The starting design was a nanobody that sat with its CDR2 and CDR3 against a patch of strands and loops on a bacterial transferase. All structures, and all verdicts on whether binding rose, fell or held, were computed rather than measured.

Target sequence: MIKKIIGYIGLRMCNILPTNGSMINLGQQRIRAFFGKLFLSECGKYVNIQKNTSFSHTCKLGDYSGIGAGSNLFGTVIIGKYVMMGRNCTIHTQNHEFSRTDIPMCQQGPRPAKPVIIKDDVWIGDNVTILPGVTIGNGTILGASAVVAKDVPDFAIVGGNPAKILKYRNEKN

Starting nanobody: QLQLVESGGGLVQAGGSMRLSCAASRNINNYLIGWHRQAPGKQRELVAKIYEDYITYADSVKGRFTISRDNTKNTVYLQMNSLKVEDTAVYYCAAYSATSPYDYWGQGTQVTVSS

The two are predicted to dock like this:
Amino acid sequence: MIKKIIGYIGLRMCNILPTNGSMINLGQQRIRAFFGKLFLSECGKYVNIQKNTSFSHTCKLGDYSGIGAGSNLFGTVIIGKYVMMGRNCTIHTQNHEFSRTDIPMCQQGPRPAKPVIIKDDVWIGDNVTILPGVTIGNGTILGASAVVAKDVPDFAIVGGNPAKILKYRNEKN
Amino acid sequence: QLQLVESGGGLVQAGGSMRLSCAASRNINNYLIGWHRQAPGKQRELVAKIYEDYITYADSVKGRFTISRDNTKNTVYLQMNSLKVEDTAVYYCAAYSATSPYDYWGQGTQVTVSS
């Protein structure tokens, strides 16, 4: 428990450092990775945890994967290997209950959480939103500003709101 | 290294039931486990998935199929009820973990539903 607290505080303190890959290199990527490893339940090698990111200690981050600057991961998000995540992404794992119409929704409480799983070799564009319970397949591309409400098959390229499959990477044109 | 072996497939009449098993060679508690199927000439599709206690079904099987897990036997089951001819396919078990080098797949088991 103490190491998670140190990791959390360390990550918050690292927000004063430049973004990873900045022209000014103070070792911030390695420093953020160090505190990320203390904080996360599982954290791989050579991770790219960027500036001003927020995520739960229950998240998992695989080798060579990153969390883009300004991104917010709510609840349990499992991120595989070689995941490139753009800036300002939002991942939800829980919805509010809304089935009763005789009381305000804010008084109906949360629905059960459903983890989001992002598999390997995924490219997530800037400003992508992923909804609860979604699994993002291997080798996929999520176009910038997509709202992903359903599972994405392996090698699919998706875009739009709601996101739709545009094509497959392994498909001949 | 993880090995997955499917069993329980075969021939069944429409409306019948069948239970598939996916036996793993080691502990799979922290894996995303999925049942997939592939009919001839069609793309492989997800049928059901389980991660911890979280379960999701494809719309085409919801209410008819049930996925379950027995962690003491390292086995995942797919109970298939009210089978239809369009459920005919090779059924594959797959396992994914963020810390493993790749997905693991079984060799598949044939399910044939006759009218």

With each chain numbered sequentially, binder L32, Y51 and Y96 converged on target I117, while binder Y54 rested on target A113, K114 and P115. Binder K49 and D103 formed salt bridges with target D151 and K119, respectively, and binder S100 made a backbone hydrogen bond to target K81. Each variant introduced replacements into the best binder so far, called the baseline.

Y96R replaced a CDR3 tyrosine that lay against target I117, K119 and D120 and hydrogen-bonded to D120. In the prediction, this variant looked like a far worse binder than the baseline. No reliable pose emerged, perhaps because arginine gave up the ring and brought positive charge near target K119.

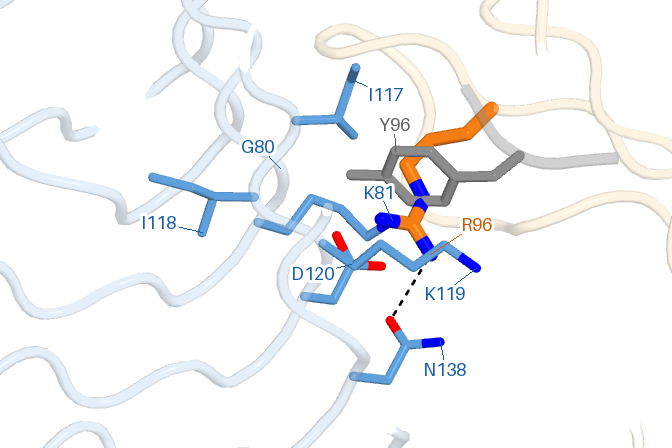
Y96R is shown near target I117, K119 and D120, with the old side chain gray, the new one orange and target residues blue. Dashes in these pictures mark polar contacts in a single prediction; the text counts only contacts that most of the models share.

A98V/Y102E changed a CDR3 alanine that grazed target G62 and I78 through K81, and a tyrosine with no lasting contact. Due to these replacements, the predicted interaction was reinforced, and the variant became the baseline. V98 made a backbone hydrogen bond to target K81, while E102 found no partner. The branched valine may have steadied the loop, though neither replacement was tested alone.

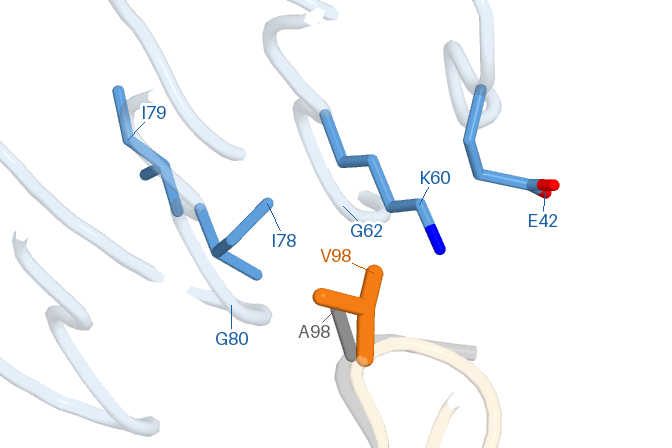
A98V is shown with target E42, K60 and I78.

L32Y/Y51F/V98D altered the CDR1 leucine on target I117, the CDR2 tyrosine on target I78, P115 and I117, and the valine bonded to target K81. Benchmarked against the baseline, the variant ranked far lower for predicted binding. It could not be placed with confidence; a carboxylate near nonpolar surface or crowding at binder position 32 might have been responsible.

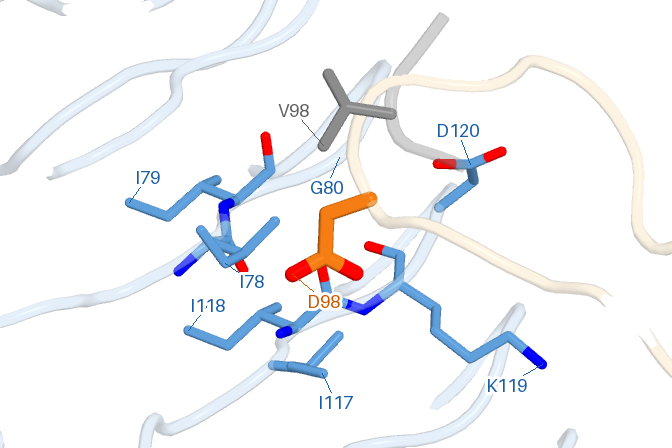
V98D is overlaid on the earlier design's pose, beside target I78, I79 and G80.

V98Q/D103W changed the same valine and the CDR3 aspartate that paired with target K119 and hydrogen-bonded to target N138. These replacements in the binding region were predicted to strongly disfavor binding. The pose became uncertain, plausibly through added bulk and the loss of a salt bridge.

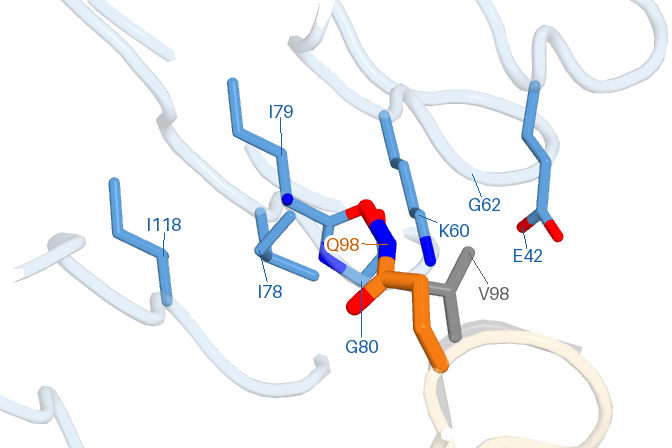
V98Q appears with target E42, K60 and I79.

K49Y replaced the CDR2 lysine that engaged target D151, T135 and the backbone of G133. As far as modelled binding went, it was highly detrimental. No dependable pose remained, probably because a neutral ring could not reproduce the charge pairing and hydrogen bonding of an ammonium group.

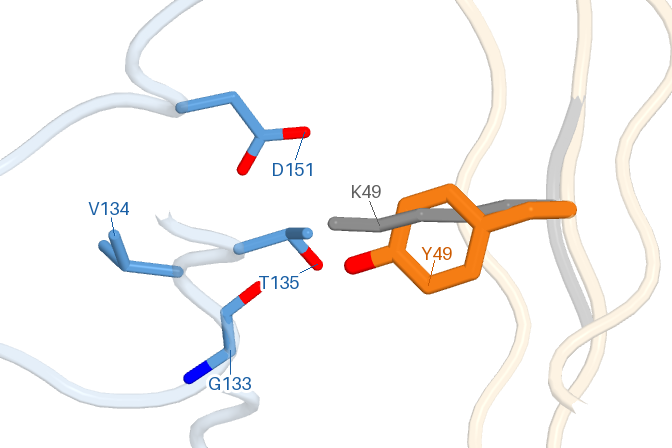
K49Y is overlaid on the earlier design's pose, near target G133, T135 and D151.

Y96L/V98T/D103R changed the tyrosine on target I117, the valine bonded to target K81 and the aspartate paired with target K119. Computationally, the variant looked like a much worse binder than the baseline. Its placement was unresolved, but losing the ring and setting arginine opposite a lysine were both plausible costs.

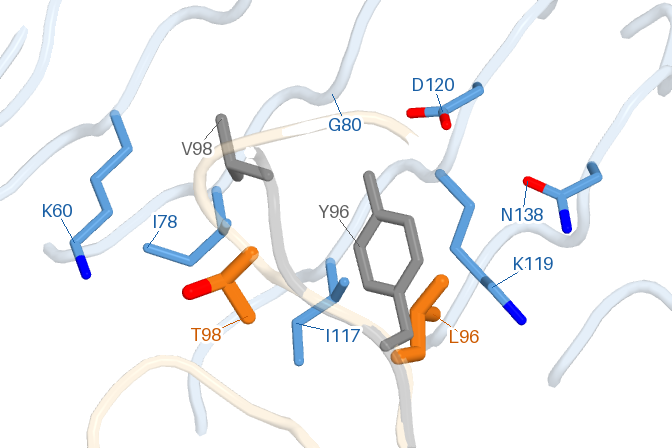
Y96L and V98T are overlaid on the earlier design's pose, near target I78, I117 and K119.

V98G/T99S/P101L altered CDR3 where V98 bonded to target K81, T99 leaned on target E42 and P101 brushed target K81. Due to these replacements, the modelled interaction was undermined. G98 and S99 made backbone hydrogen bonds to target K81, L101 met target Y82 and D120, and binder E52 paired with target K60. However, binder S100 lost its bond to target K81, and binder Y54 left target A113. Adding glycine while removing proline may have made the loop costlier to order.

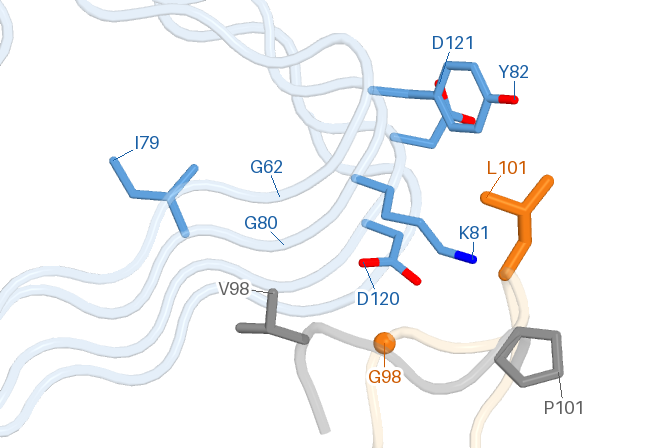
V98G and P101L appear with target K81, Y82 and D120.

Y51L/S100Q replaced the ring covering target I78, P115 and I117 and the serine bonded to target K81. Benchmarked against the baseline, this variant ranked lower for predicted binding. Q100 kept the backbone bond, and L51 still met target P115 and I117 but no longer I78, suggesting that leucine covered too little of this nonpolar patch.

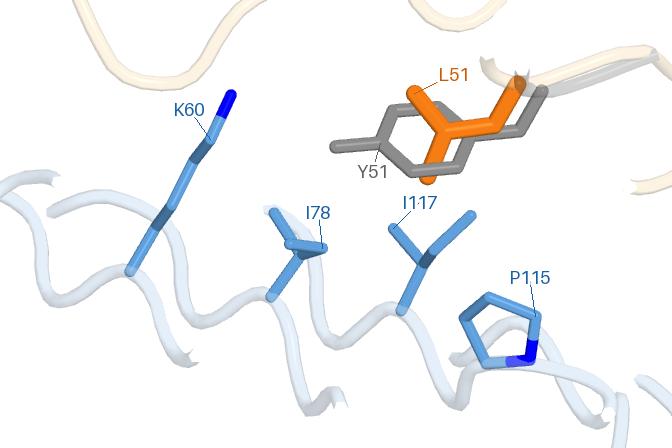
Y51L is shown with target I78, P115 and I117.

N30T/L32F/Y96D changed a CDR1 asparagine that skimmed target K60, along with the leucine and tyrosine on target I117. These replacements in the binding loops strongly disfavored computed binding. There was no trustworthy pose, though a short aspartate would be expected to suit neither target I117 nor the acidic D120.

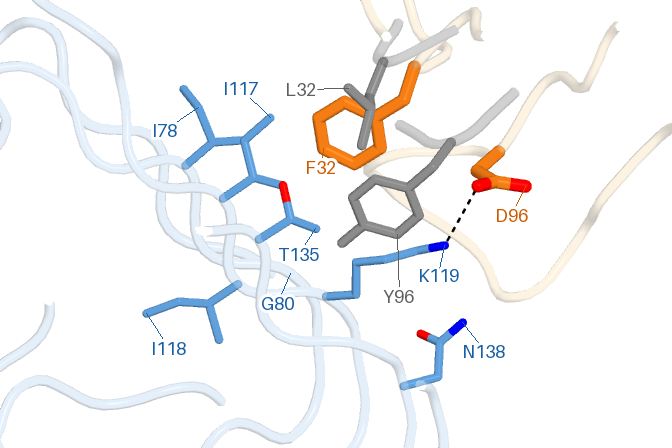
Y96D and L32F appear with target I78, I117 and K119.

Y96W exchanged only the tyrosine lying on target I117, K119 and D120. As far as predicted binding went, it was beneficial, and it joined A98V/Y102E in the baseline. W96 kept those contacts, including the hydrogen bond to target D120, and also reached target I78 and G80. Binder S97 gained a backbone bond to target K81, while binder K49 lost its bond to target G133. The larger indole probably covered more surface while still offering a hydrogen-bond donor.

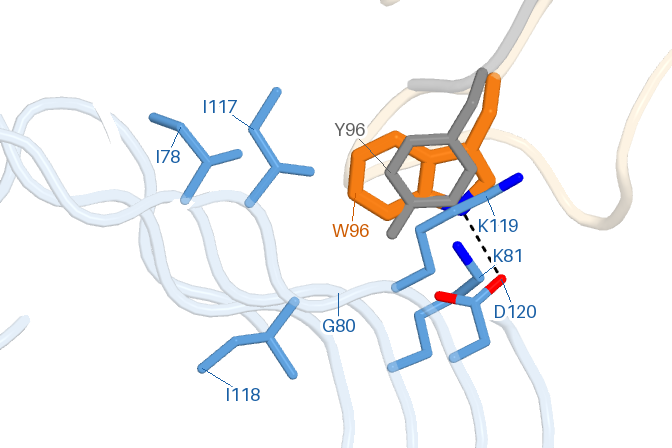
Y96W is shown with target I78, G80, I117 and D120.

T56S/P101T/E102Y changed a CDR2 threonine and a CDR3 glutamate, neither in steady contact, and the proline grazing target K81. The variant looked like a better binder in the model and became the baseline. S56 stayed free, T101 hydrogen-bonded to target K81, and Y102 made a backbone bond to target D120, bonded to D121 and rested on N138. Binder K49 and Y54 gained bonds to the backbone of target G133, while binder S97, V98 and S100 lost theirs to target K81. Since Y102 had been unengaged in the starting design, its new role probably depended on a rearranged CDR3.

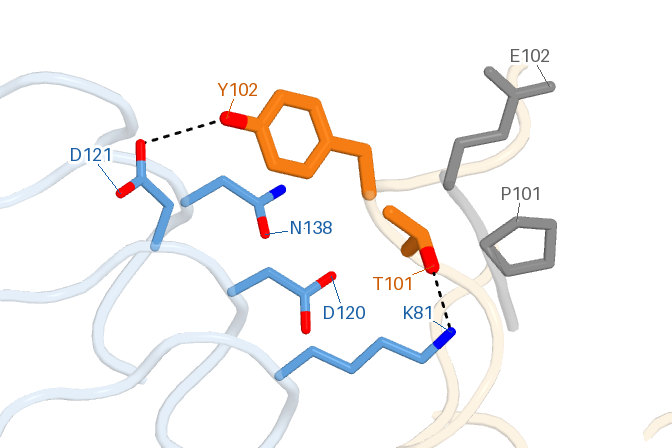
E102Y and P101T appear with target K81, D120, D121 and N138.

V98Q/Y102K/D103L replaced the valine now resting on target E42 and K60, the tyrosine bonded to target D120 and D121, and the aspartate paired with target K119. Due to these replacements, the predicted interaction was severely undermined. Q98 spread over more surface and bonded to the backbone of target L61, but K102 disengaged, L103 made only glancing contact, and binder T99 and T101 lost their bonds to target K81. The polar losses apparently outweighed the added packing.

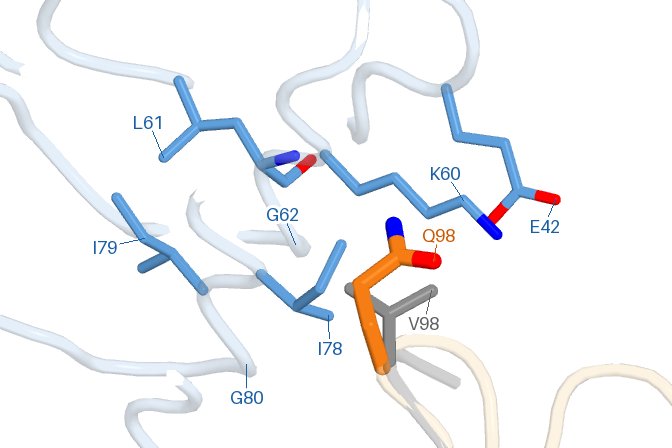
V98Q is shown with target E42, K60 and L61.

N30D/W96E/V98T changed the asparagine near target K60, the tryptophan spanning target I78 and I117, and the valine on target E42 and K60. Benchmarked against the baseline, the variant ranked far lower for computed binding. No convincing pose was found. Trading the indole for a carboxylate near target D120 seemed the likeliest cause.

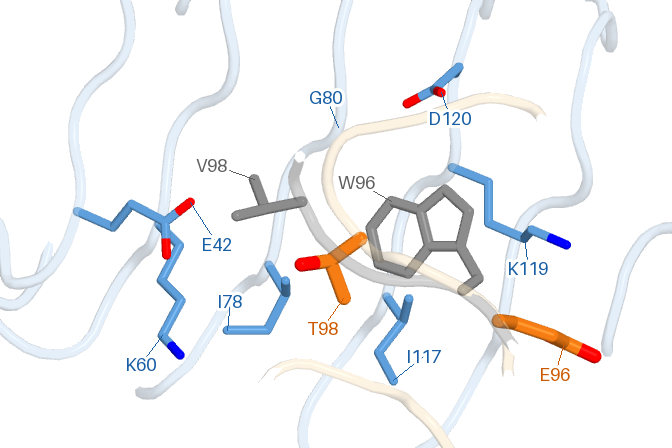
W96E and V98T appear with target K60, I117 and D120.

W96F/Y102K replaced the CDR3 aromatics that each hydrogen-bonded to target D120. This pair within the binding region was predicted to disfavor binding. F96 touched only target I117 and K119, K102 had no lasting partner, and binder S100 bonded to target K81 in place of binder T99 and T101. Both the smaller, donor-free ring and the missing tyrosine may have contributed.

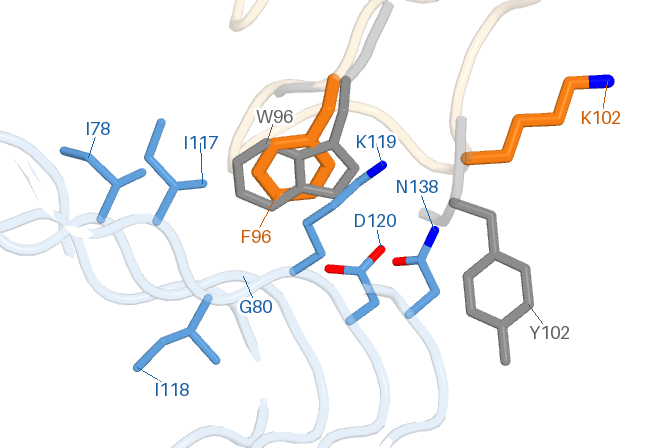
W96F and Y102K are shown with target I117, K119, D120 and N138.

K49S shortened the lysine that reached target G133, T135 and D151. As far as predicted binding went, it was detrimental. S49 made no steady contact, binder Y54 left target G133 and binder W96 left target I118, although binder S97, V98 and S100 regained backbone bonds to target K81. Serine presumably lacked the necessary reach and charge.

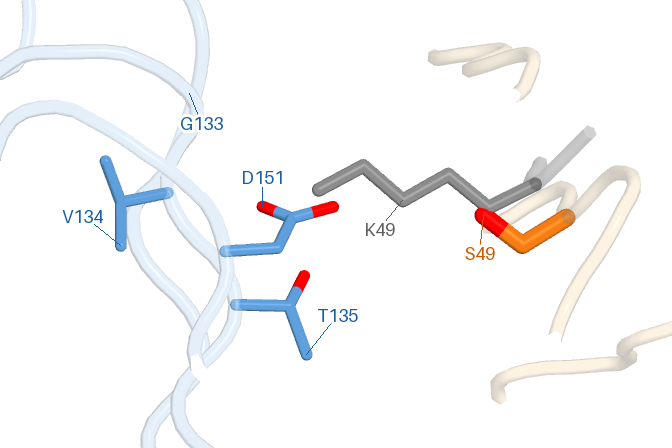
K49S appears with target G133, T135 and D151.

K49T put a branched side chain in place of that same partner of target D151. In the prediction, the variant looked like a far worse binder than the baseline. T49 was also disengaged, again pointing to lost reach and charge. The contacts shifted as with serine and did not explain the larger penalty.

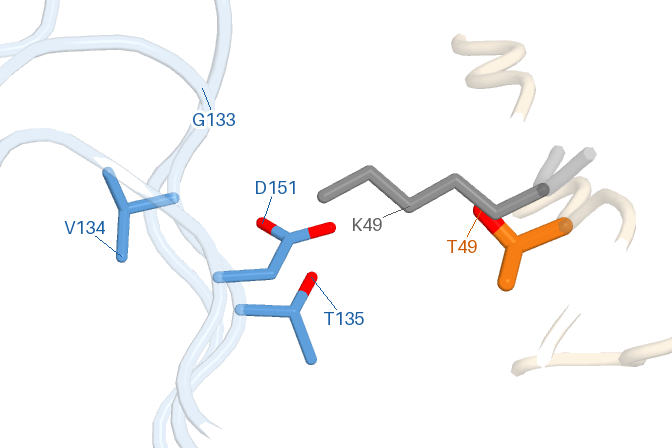
K49T is shown beside target G133, T135 and D151.

V98T/T99S changed the valine on target E42 and K60 and the threonine with a backbone bond to target K81. With these replacements, the modelled interaction was essentially undisturbed, and the baseline was retained. T98 hydrogen-bonded to target E42 and stayed on K60, S99 kept the backbone bond, and binder W96 lost target I118. Threonine's resemblance to valine in shape, and a bond that needed only backbone, likely explained the tolerance.

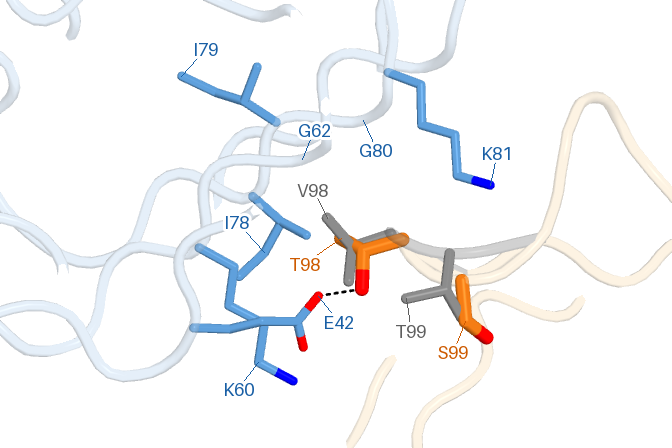
V98T and T99S appear with target E42, K60 and K81.

The best design overall carried T56S/Y96W/A98V/P101T, with position 102 back at its original tyrosine. It was predicted to bind far better than the start, in a confident pose that also included a hydrogen bond from framework Q43 to target Y168.

Final nanobody: QLQLVESGGGLVQAGGSMRLSCAASRNINNYLIGWHRQAPGKQRELVAKIYEDYISYADSVKGRFTISRDNTKNTVYLQMNSLKVEDTAVYYCAAWSVTSTYDYWGQGTQVTVSS

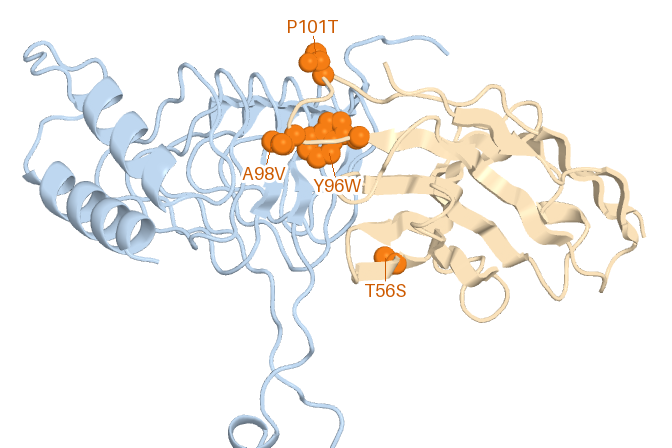
The final complex is shown with the target pale blue, the binder pale orange and side chains that differ from the start as orange spheres.

For this target, the predictions favored a large aromatic with a hydrogen-bond donor at binder position 96, where tryptophan spanned target I78, I117 and D120, and a long, positive lysine at binder position 49, facing target D151. Single replacements supported both preferences. Combined replacements suggested keeping binder L32 and Y51 on the nonpolar patch, D103 opposite target K119, and T101 and Y102 bonded to target K81, D120 and D121, with a compact branched residue at 98 and threonine or serine at 99. The predictions disfavored charge at binder position 96 and every tested substitute for K49, and, less directly, loss of the acid at 103, lysine at 102, and glycine, aspartate or glutamine at 98.